Scientist: The target is a Nostocales protein of the cold-shock DNA-binding family, or possibly one domain of it: MQTPLQVTFRNVQSSATVESKIREYVEKLNKLYNRITSCRVVVDLPHRNQNKGKLYHVQIDLTVPQGELVINRNPSQNQSHTNLYVALHDAFDIAKRQLISHLDMQRKV

The starting design is an antibody Fv: VH: EVQLQQSGTVLARPGTSVKMSCKASGYTSEDILIHWVKQRPGQGLEWIGSIFLNYGYSNYKQKFKGKAKLTAVTSASTAYMEVNSLTNEDSAVYYCTREDFLFGFAYWGQGTLVTVSA VL: DIQMTQTTSSLSASLGDRVTIGCRASQDITRLLNWYQQKPDGAVRLLIYYADKLESGVPSRFSGSGSGTHFSLTISNLEQEDIGTYFCHQDFTRSTTFGSGTKLEIK

Structure prediction before any mutation:
Amino acid sequence: MQTPLQVTFRNVQSSATVESKIREYVEKLNKLYNRITSCRVVVDLPHRNQNKGKLYHVQIDLTVPQGELVINRNPSQNQSHTNLYVALHDAFDIAKRQLISHLDMQRKV
Amino acid sequence: EVQLQQSGTVLARPGTSVKMSCKASGYTSEDILIHWVKQRPGQGLEWIGSIFLNYGYSNYKQKFKGKAKLTAVTSASTAYMEVNSLTNEDSAVYYCTREDFLFGFAYWGQGTLVTVSA
Amino acid sequence: DIQMTQTTSSLSASLGDRVTIGCRASQDITRLLNWYQQKPDGAVRLLIYYADKLESGVPSRFSGSGSGTHFSLTISNLEQEDIGTYFCHQDFTRSTTFGSGTKLEIK
């Protein structure tokens, strides 16, 4: 069964290719933990700096039985975020680490 | 199915540079992150850095910034590493490796031996 | 950087033995700890990922355990092909690090 996923594009043209990539990441997280009940992703280009170019921001909200894990990044600090697919990878890597940390806290109880 | 083929042994003199390659095959994803790992004779493994094969963005361990340069040619599915200003400390086997998002380094190249001698 | 410590640099054991190799992280890495085998010819393969998950094609006599800062790899019923050096590896941070390795020899 697929984890419910909502992708919102802000100041960025929507793309089925990007949504498909996000689905791939979410399915991999589901293999790690099969009780993710929903995922929301916001892909944003909040400001185009005329001197610095595009700086993407990717926010991820994972819903799990005990609550929500929110990954919220400020892309203005790192040039690796000038490419949307690198920004997605970095955001989902953080989501993976936070999900694992959340699961390890449960095991300690 | 996923395979990483590395370039052959290099014999080099101090102060020169070497560029080695890692050709990837069997991929179905655009997010291929290639890692490079150094192993000196009789020593452990040391991570150098990584590069996105399809996007060319790279990250380096601090001590290798300026020492190693990672590049990629997407159309050839090949990542490259150049190590400059070679010294005896650069004599090592250099591995390329790839992770799937959930796994550690699941796929390893066979390694490239670099020997630096006067 | 996170330091990964394998205090045992080499082990010698007999066929059929059960051996355990330890690994310690300098900070909490959750369960983002992997184990690799390097054969004498230099070939490296992944054995265990996420502390205790067995990679496809790896014999079930290999197992991993631990979380946080203390981890172990166990090889039950040691076989001749298990000769090699075993490395732990953290990928909790982007600047990933490896343990110094434990060389396994069979008498």

How does it sit?

Colleague: Against a largely helical face. With each chain numbered sequentially, VH Phe101 lies among target Tyr25, Lys28, Leu29 and Phe92, while VH Phe52, Tyr55 and Tyr57 gather around target Val86. VL Thr30, Leu32 and Tyr50 meet target Ile100. Salt bridges include VH Asp31 to target Lys21 and VL Arg94 to target Asp90. None of these binders has been made or assayed, so every structure and outcome is a prediction.

Scientist: What happens with VH F101H and VL L32F together?

Colleague: That variant comes out behind in the prediction. VH His101 hydrogen-bonds to target Glu24 but gives up target Leu29 and Phe92. VL Phe32 keeps target Ile100 and adds Lys96 and Arg97. Losing hydrophobic burial in VH could be the cost, but the edits cannot be judged separately.

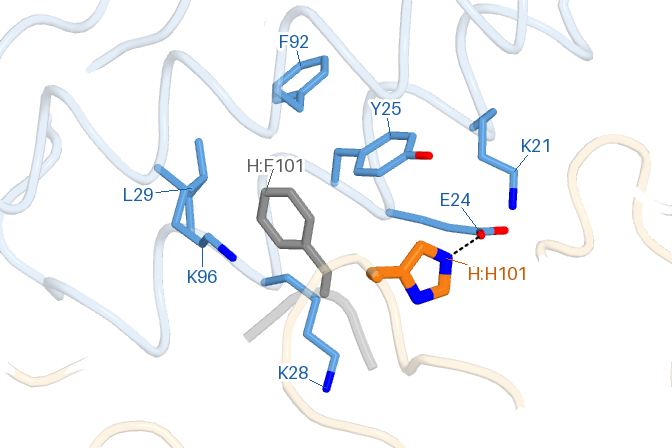
VH F101H near target Glu24, Tyr25, Leu29 and Phe92, with the old side chain gray, the new one orange and the target's residues blue. Only one of the repeated predictions is pictured each time, with dashes for its possible hydrogen bonds; the description keeps to bonds found in a majority of the models.

Scientist: And VH Y57N?

Colleague: The prediction stays about level. Tyrosine touches target Ser80, Asn83 and Val86 and hydrogen-bonds to Thr82, whereas asparagine retains only Val86. Those outer contacts seem dispensable. The starting design remains the incumbent, our best so far.

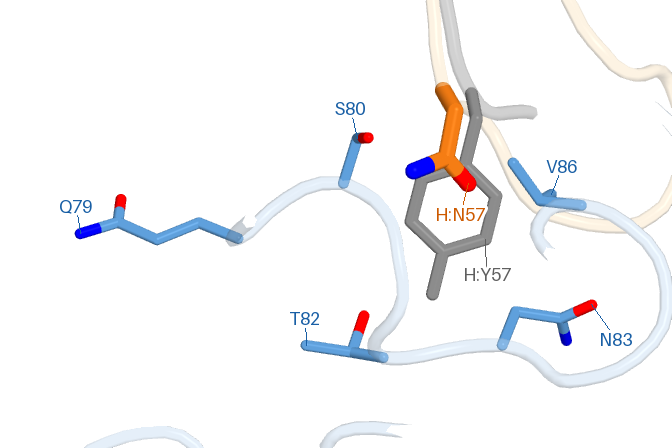
VH Y57N beside target Ser80, Thr82, Asn83 and Val86.

Scientist: What does VH L33G do?

Colleague: The modelled interaction gets weaker. Leucine only grazes target His89, but glycine makes no lasting contact, and VH Tyr57 loses its hydrogen bond to target Thr82. Removing the side chain may leave a gap or loosen the loop.

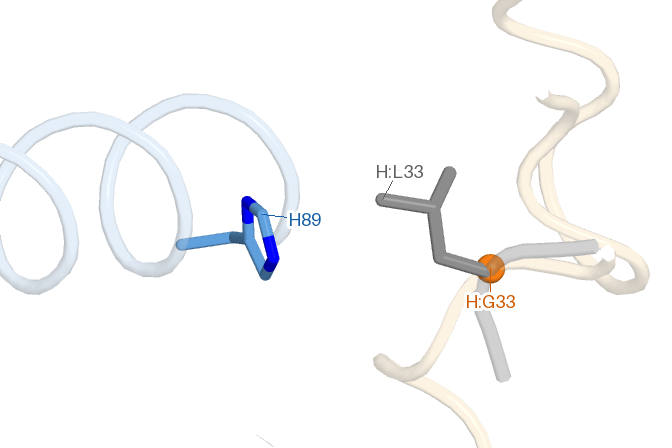
VH L33G next to target His89.

Scientist: How about VH Y57T?

Colleague: It is roughly even with the incumbent, which stays. Like asparagine, threonine keeps only target Val86, again suggesting that a small polar residue can stand in for the ring.

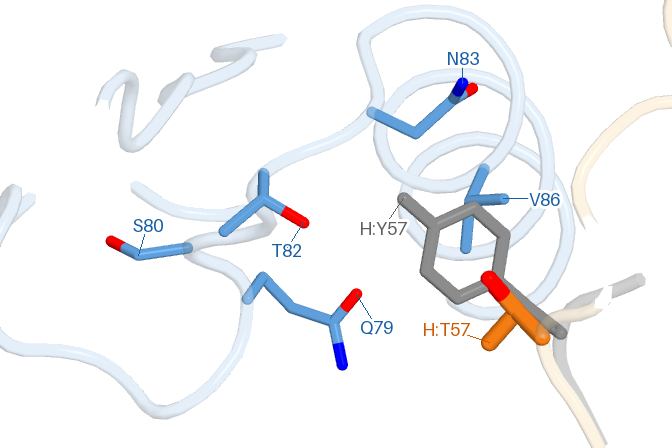
VH Y57T with target Ser80, Thr82, Asn83 and Val86.

Scientist: What comes of VH L33I?

Colleague: It comes out ahead in the prediction and becomes the incumbent. Isoleucine rests against target His89, which leucine only brushes. Branching nearer the backbone probably puts nonpolar bulk where the histidine ring can meet it. The gain comes despite VH Asp100 losing its salt bridge to target Lys28.

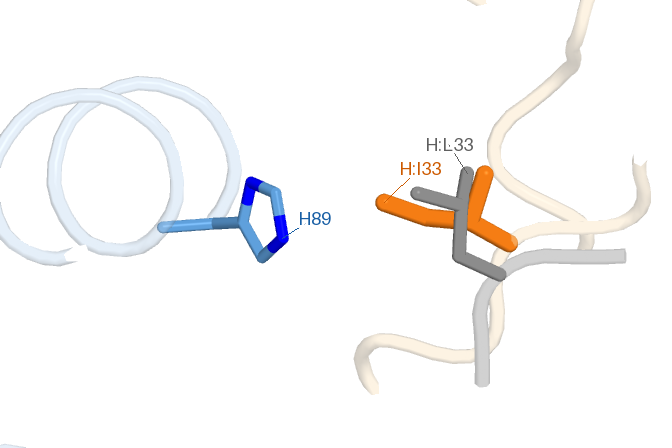
VH L33I alongside target His89.

Scientist: On that background, what about VL L32P?

Colleague: The modelled interaction weakens. Leucine's contact with target Ile100 disappears, as do the salt bridge from VL Asp28 to target Lys108 and the hydrogen bond from VL Ser67 to target Arg107. Proline is shorter and constrains the backbone, so it may also shift the loop.

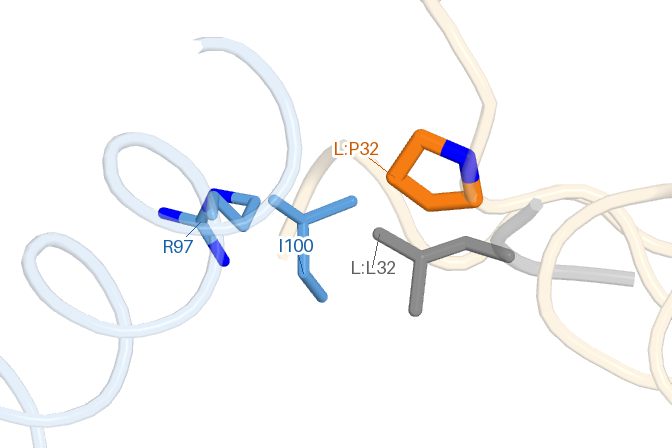
VL L32P near target Arg97 and Ile100.

Scientist: How does VH F52S fare?

Colleague: It falls far behind in the prediction. Phenylalanine spans target Val86 and His89; with serine, the complex cannot be placed reliably at all. I infer that the ring is an anchor a small polar side chain cannot replace.

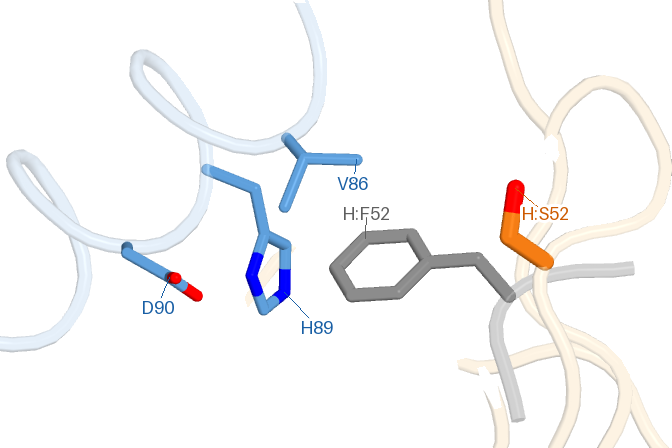
VH F52S facing target Val86, His89 and Asp90.

Scientist: And VH I33T?

Colleague: The modelled interaction is weaker, so isoleucine stays. Threonine only skims target His89. VH Leu102 gains contact with target Lys96, while VL Ser67 loses its bond to target Arg107. Threonine shares isoleucine's branching but is smaller and polar, so the position seems to need hydrophobic bulk as well as shape.

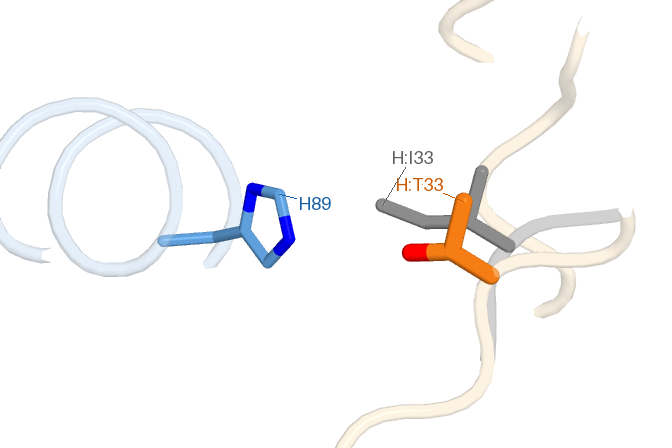
VH I33T beside target His89.

Scientist: What is the effect of VH L102D?

Colleague: Little changes in the prediction, and the incumbent holds. Leucine lies against target Lys28; aspartate leaves it and hardly reaches target Lys96, forming no salt bridge. Elsewhere, VH Phe103 picks up target Lys96 and VL Tyr50 bonds to target Asp104, but VH Glu99 loses its bond to target His89 and VL Asp28 its bridge to target Lys108. These shifts may cancel.

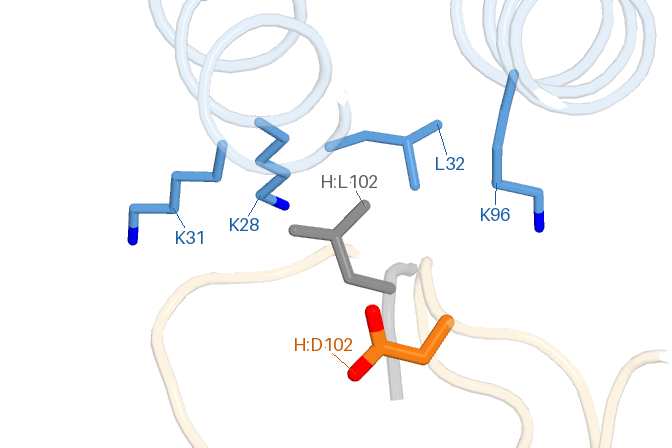
VH L102D among target Lys28, Lys31, Leu32 and Lys96.

Scientist: What about VL R31I?

Colleague: The modelled interaction gets stronger, making this the incumbent. Arginine has only a glancing contact with target Asp104, whereas isoleucine settles against target Ile100. VH Phe101 also gains target Asp93, though VH Asp31 loses its hydrogen bond to target Tyr25. A nonpolar partner for Ile100 plausibly helps, as may removing a positive charge that starts out near target Arg107.

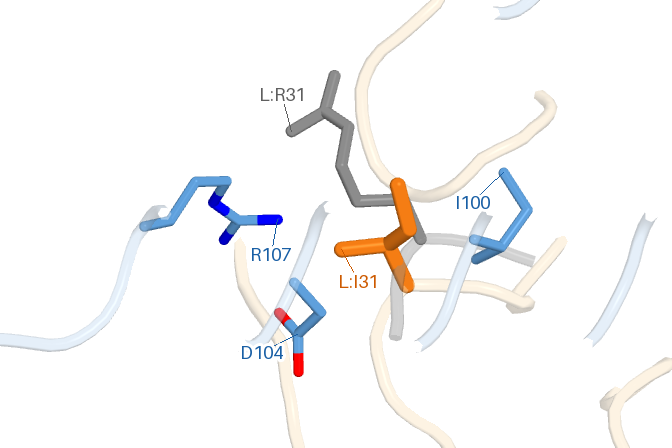
VL R31I with target Ile100, Asp104 and Arg107.

Scientist: How do VH Y55V and VL T93I do as a pair?

Colleague: They come out far behind in the prediction. VH Val55 keeps target Asn83 but loses the tyrosine's contacts with target Tyr85 and Val86. VL residue 93 just brushes target Arg97 either way, and VL Thr30 leaves target Ser101. The missing ring is the likelier cause, though it is not isolated.

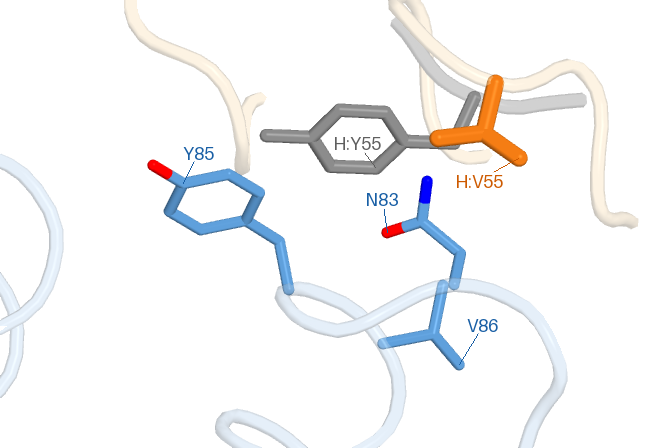
VH Y55V near target Asn83, Tyr85 and Val86.

Scientist: And VL T93W alone?

Colleague: It makes no clear difference, and is not kept. Threonine's faint touch on target Arg97 goes, and tryptophan finds no stable partner. Its bulk apparently stays outside the interface.

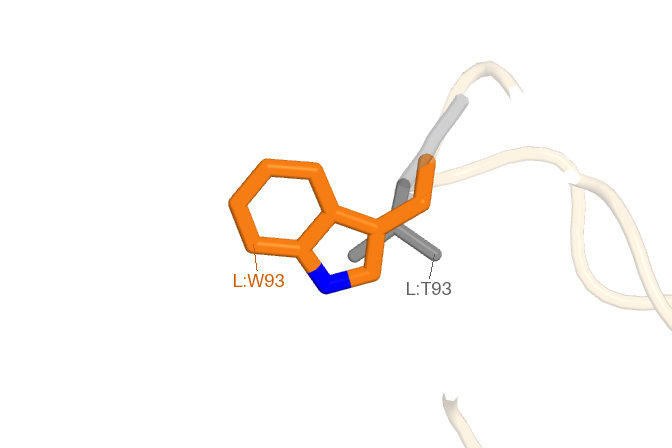
VL T93W, with no target residue near enough to be drawn.

Scientist: What happens with VH Y57L?

Colleague: This variant comes out behind in the prediction. Leucine touches target Ser80 and Val86 but loses Asn83 and the hydrogen bond to Thr82, and VH Glu99 loses its bond to target His89. Asparagine and threonine give up that Thr82 bond without penalty, albeit on an earlier background, so its loss is an incomplete explanation. This spot may prefer some polarity.

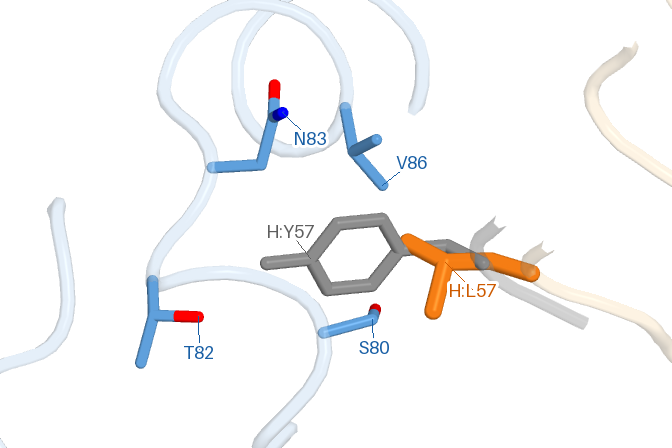
VH Y57L against target Ser80, Thr82, Asn83 and Val86.

Scientist: What about VH Y57H with VL D91I?

Colleague: The modelled interaction strengthens, and both edits enter the incumbent. VH His57 keeps only target Val86. At VL 91, aspartate's salt bridge and backbone hydrogen bond to target Arg97 give way to isoleucine's marginal contact. These losses do not explain the gain, and neither edit can take the credit alone.

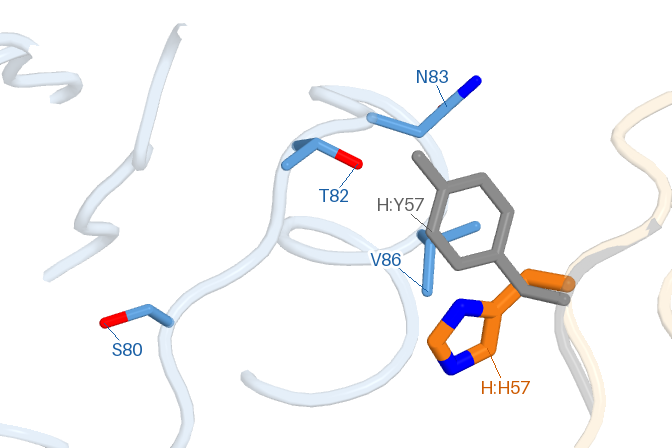
VH Y57H beside target Ser80, Thr82, Asn83 and Val86.

Scientist: How does VL F92A compare?

Colleague: It is about even in the prediction and is not adopted. The backbone hydrogen bond to target Arg97 fades to a light touch, while VL Ser67 gains a bond to target Asp104. The phenyl ring seems to add little.

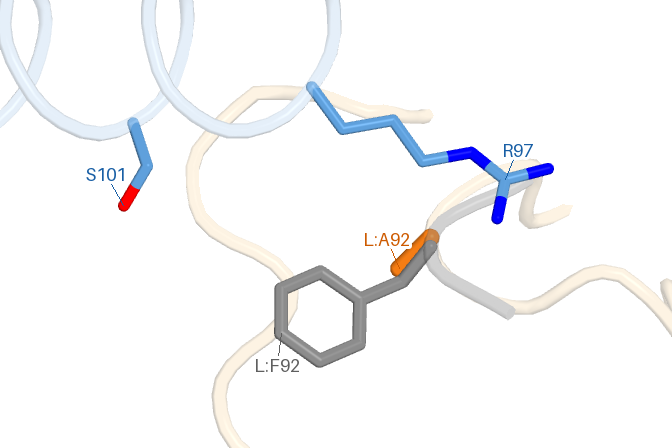
VL F92A near target Arg97 and Ser101.

Scientist: And VL F92A combined with VH S58A?

Colleague: Again essentially unchanged, so the incumbent stands. VH residue 58 stays off the target, and this time VL Ala92 keeps the backbone bond to target Arg97, which needs no ring. New polar links, from VL Asp52, Ser67 and Arg94 to target Arg107, Asp104 and Gln79 respectively, bring no evident benefit.

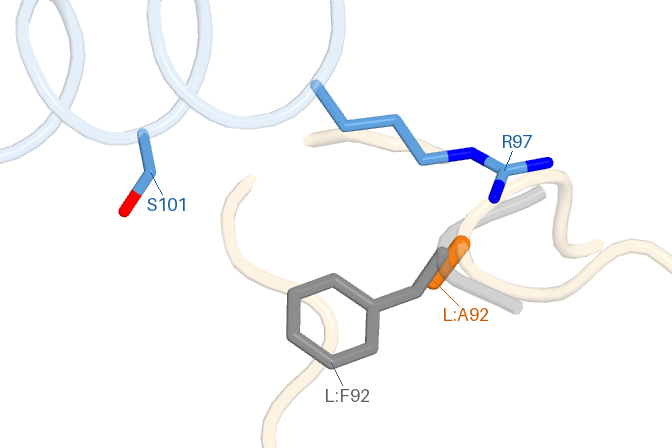
VL F92A, from the paired variant, with target Arg97 and Ser101.

Scientist: What does VL I91V do?

Colleague: The modelled interaction holds steady, and isoleucine is retained. Both side chains only graze target Arg97, so trimming a carbon probably removes little from the interface.

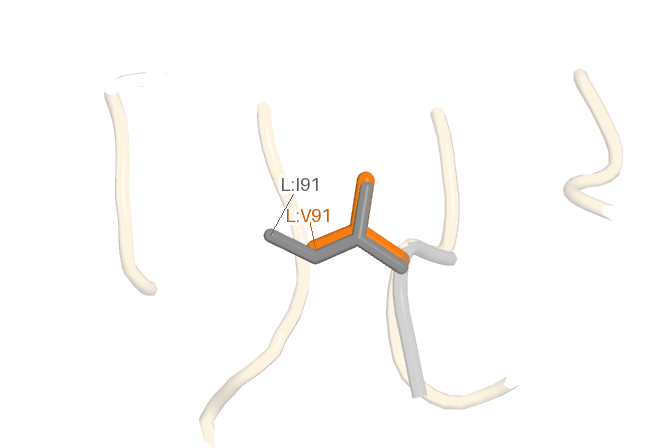
VL I91V, with no target residue close enough to be shown.

Scientist: And VL E55A?

Colleague: It ties, more or less, with the incumbent and is left out. Neither residue engages the target consistently. VH Phe101 loses contact with target His89, at no apparent cost.

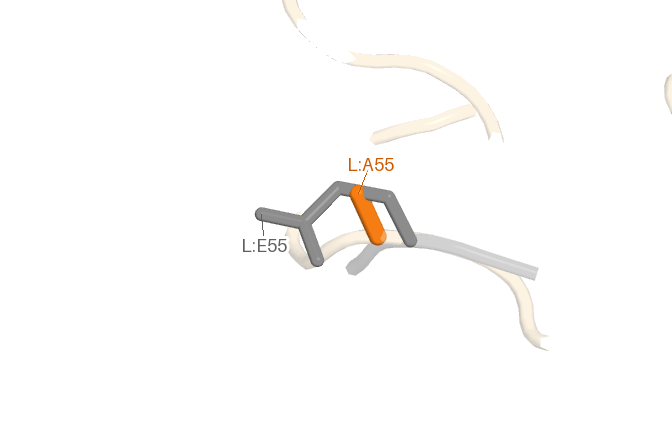
VL E55A, with no target residue within drawing range.

Scientist: Which design is best overall?

Colleague: The one carrying VH L33I/Y57H and VL R31I/D91I. It comes out far ahead of the start in the prediction, with a confidently modelled interface. Its sequence is: VH: EVQLQQSGTVLARPGTSVKMSCKASGYTSEDIIIHWVKQRPGQGLEWIGSIFLNYGHSNYKQKFKGKAKLTAVTSASTAYMEVNSLTNEDSAVYYCTREDFLFGFAYWGQGTLVTVSA VL: DIQMTQTTSSLSASLGDRVTIGCRASQDITILLNWYQQKPDGAVRLLIYYADKLESGVPSRFSGSGSGTHFSLTISNLEQEDIGTYFCHQIFTRSTTFGSGTKLEIK

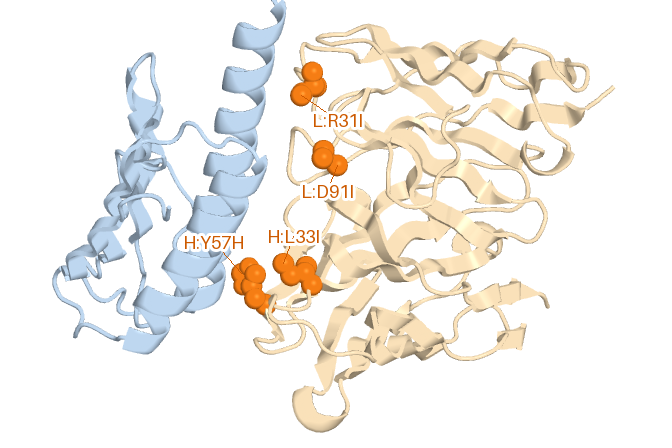
The whole final complex, with the target pale blue, the binder pale orange and the side chains that differ from the start as orange spheres.

Scientist: So what does this target want from a binder?

Colleague: The predictions favor hydrophobic side chains fitted to its helices. Around target Tyr85, Val86 and His89, that means phenylalanine at VH 52, isoleucine at VH 33 and probably tyrosine at VH 55. Around target Ile100, it means VL Ile31 and Leu32, joined by VL Tyr50. VH Phe101, lying across target Tyr25, Lys28, Phe92 and Lys96, looks worth keeping too, though its only replacement comes in a pair.

Salt bridges in the final model join VH Glu30 to target Lys28, VH Asp31 to target Lys21 and VL Arg94 to target Asp90. None is varied directly, and extra polar contacts elsewhere do not reliably improve the prediction. VH 57 tolerates several polar residues, while VH 102 and VL 55, 92 and 93 each accept a substantial edit.

The predictions argue against shrinking VH 33 or 52, putting proline at VL 32 or leucine at VH 57, and keeping arginine at VL 31, where a nonpolar side chain can reach target Ile100.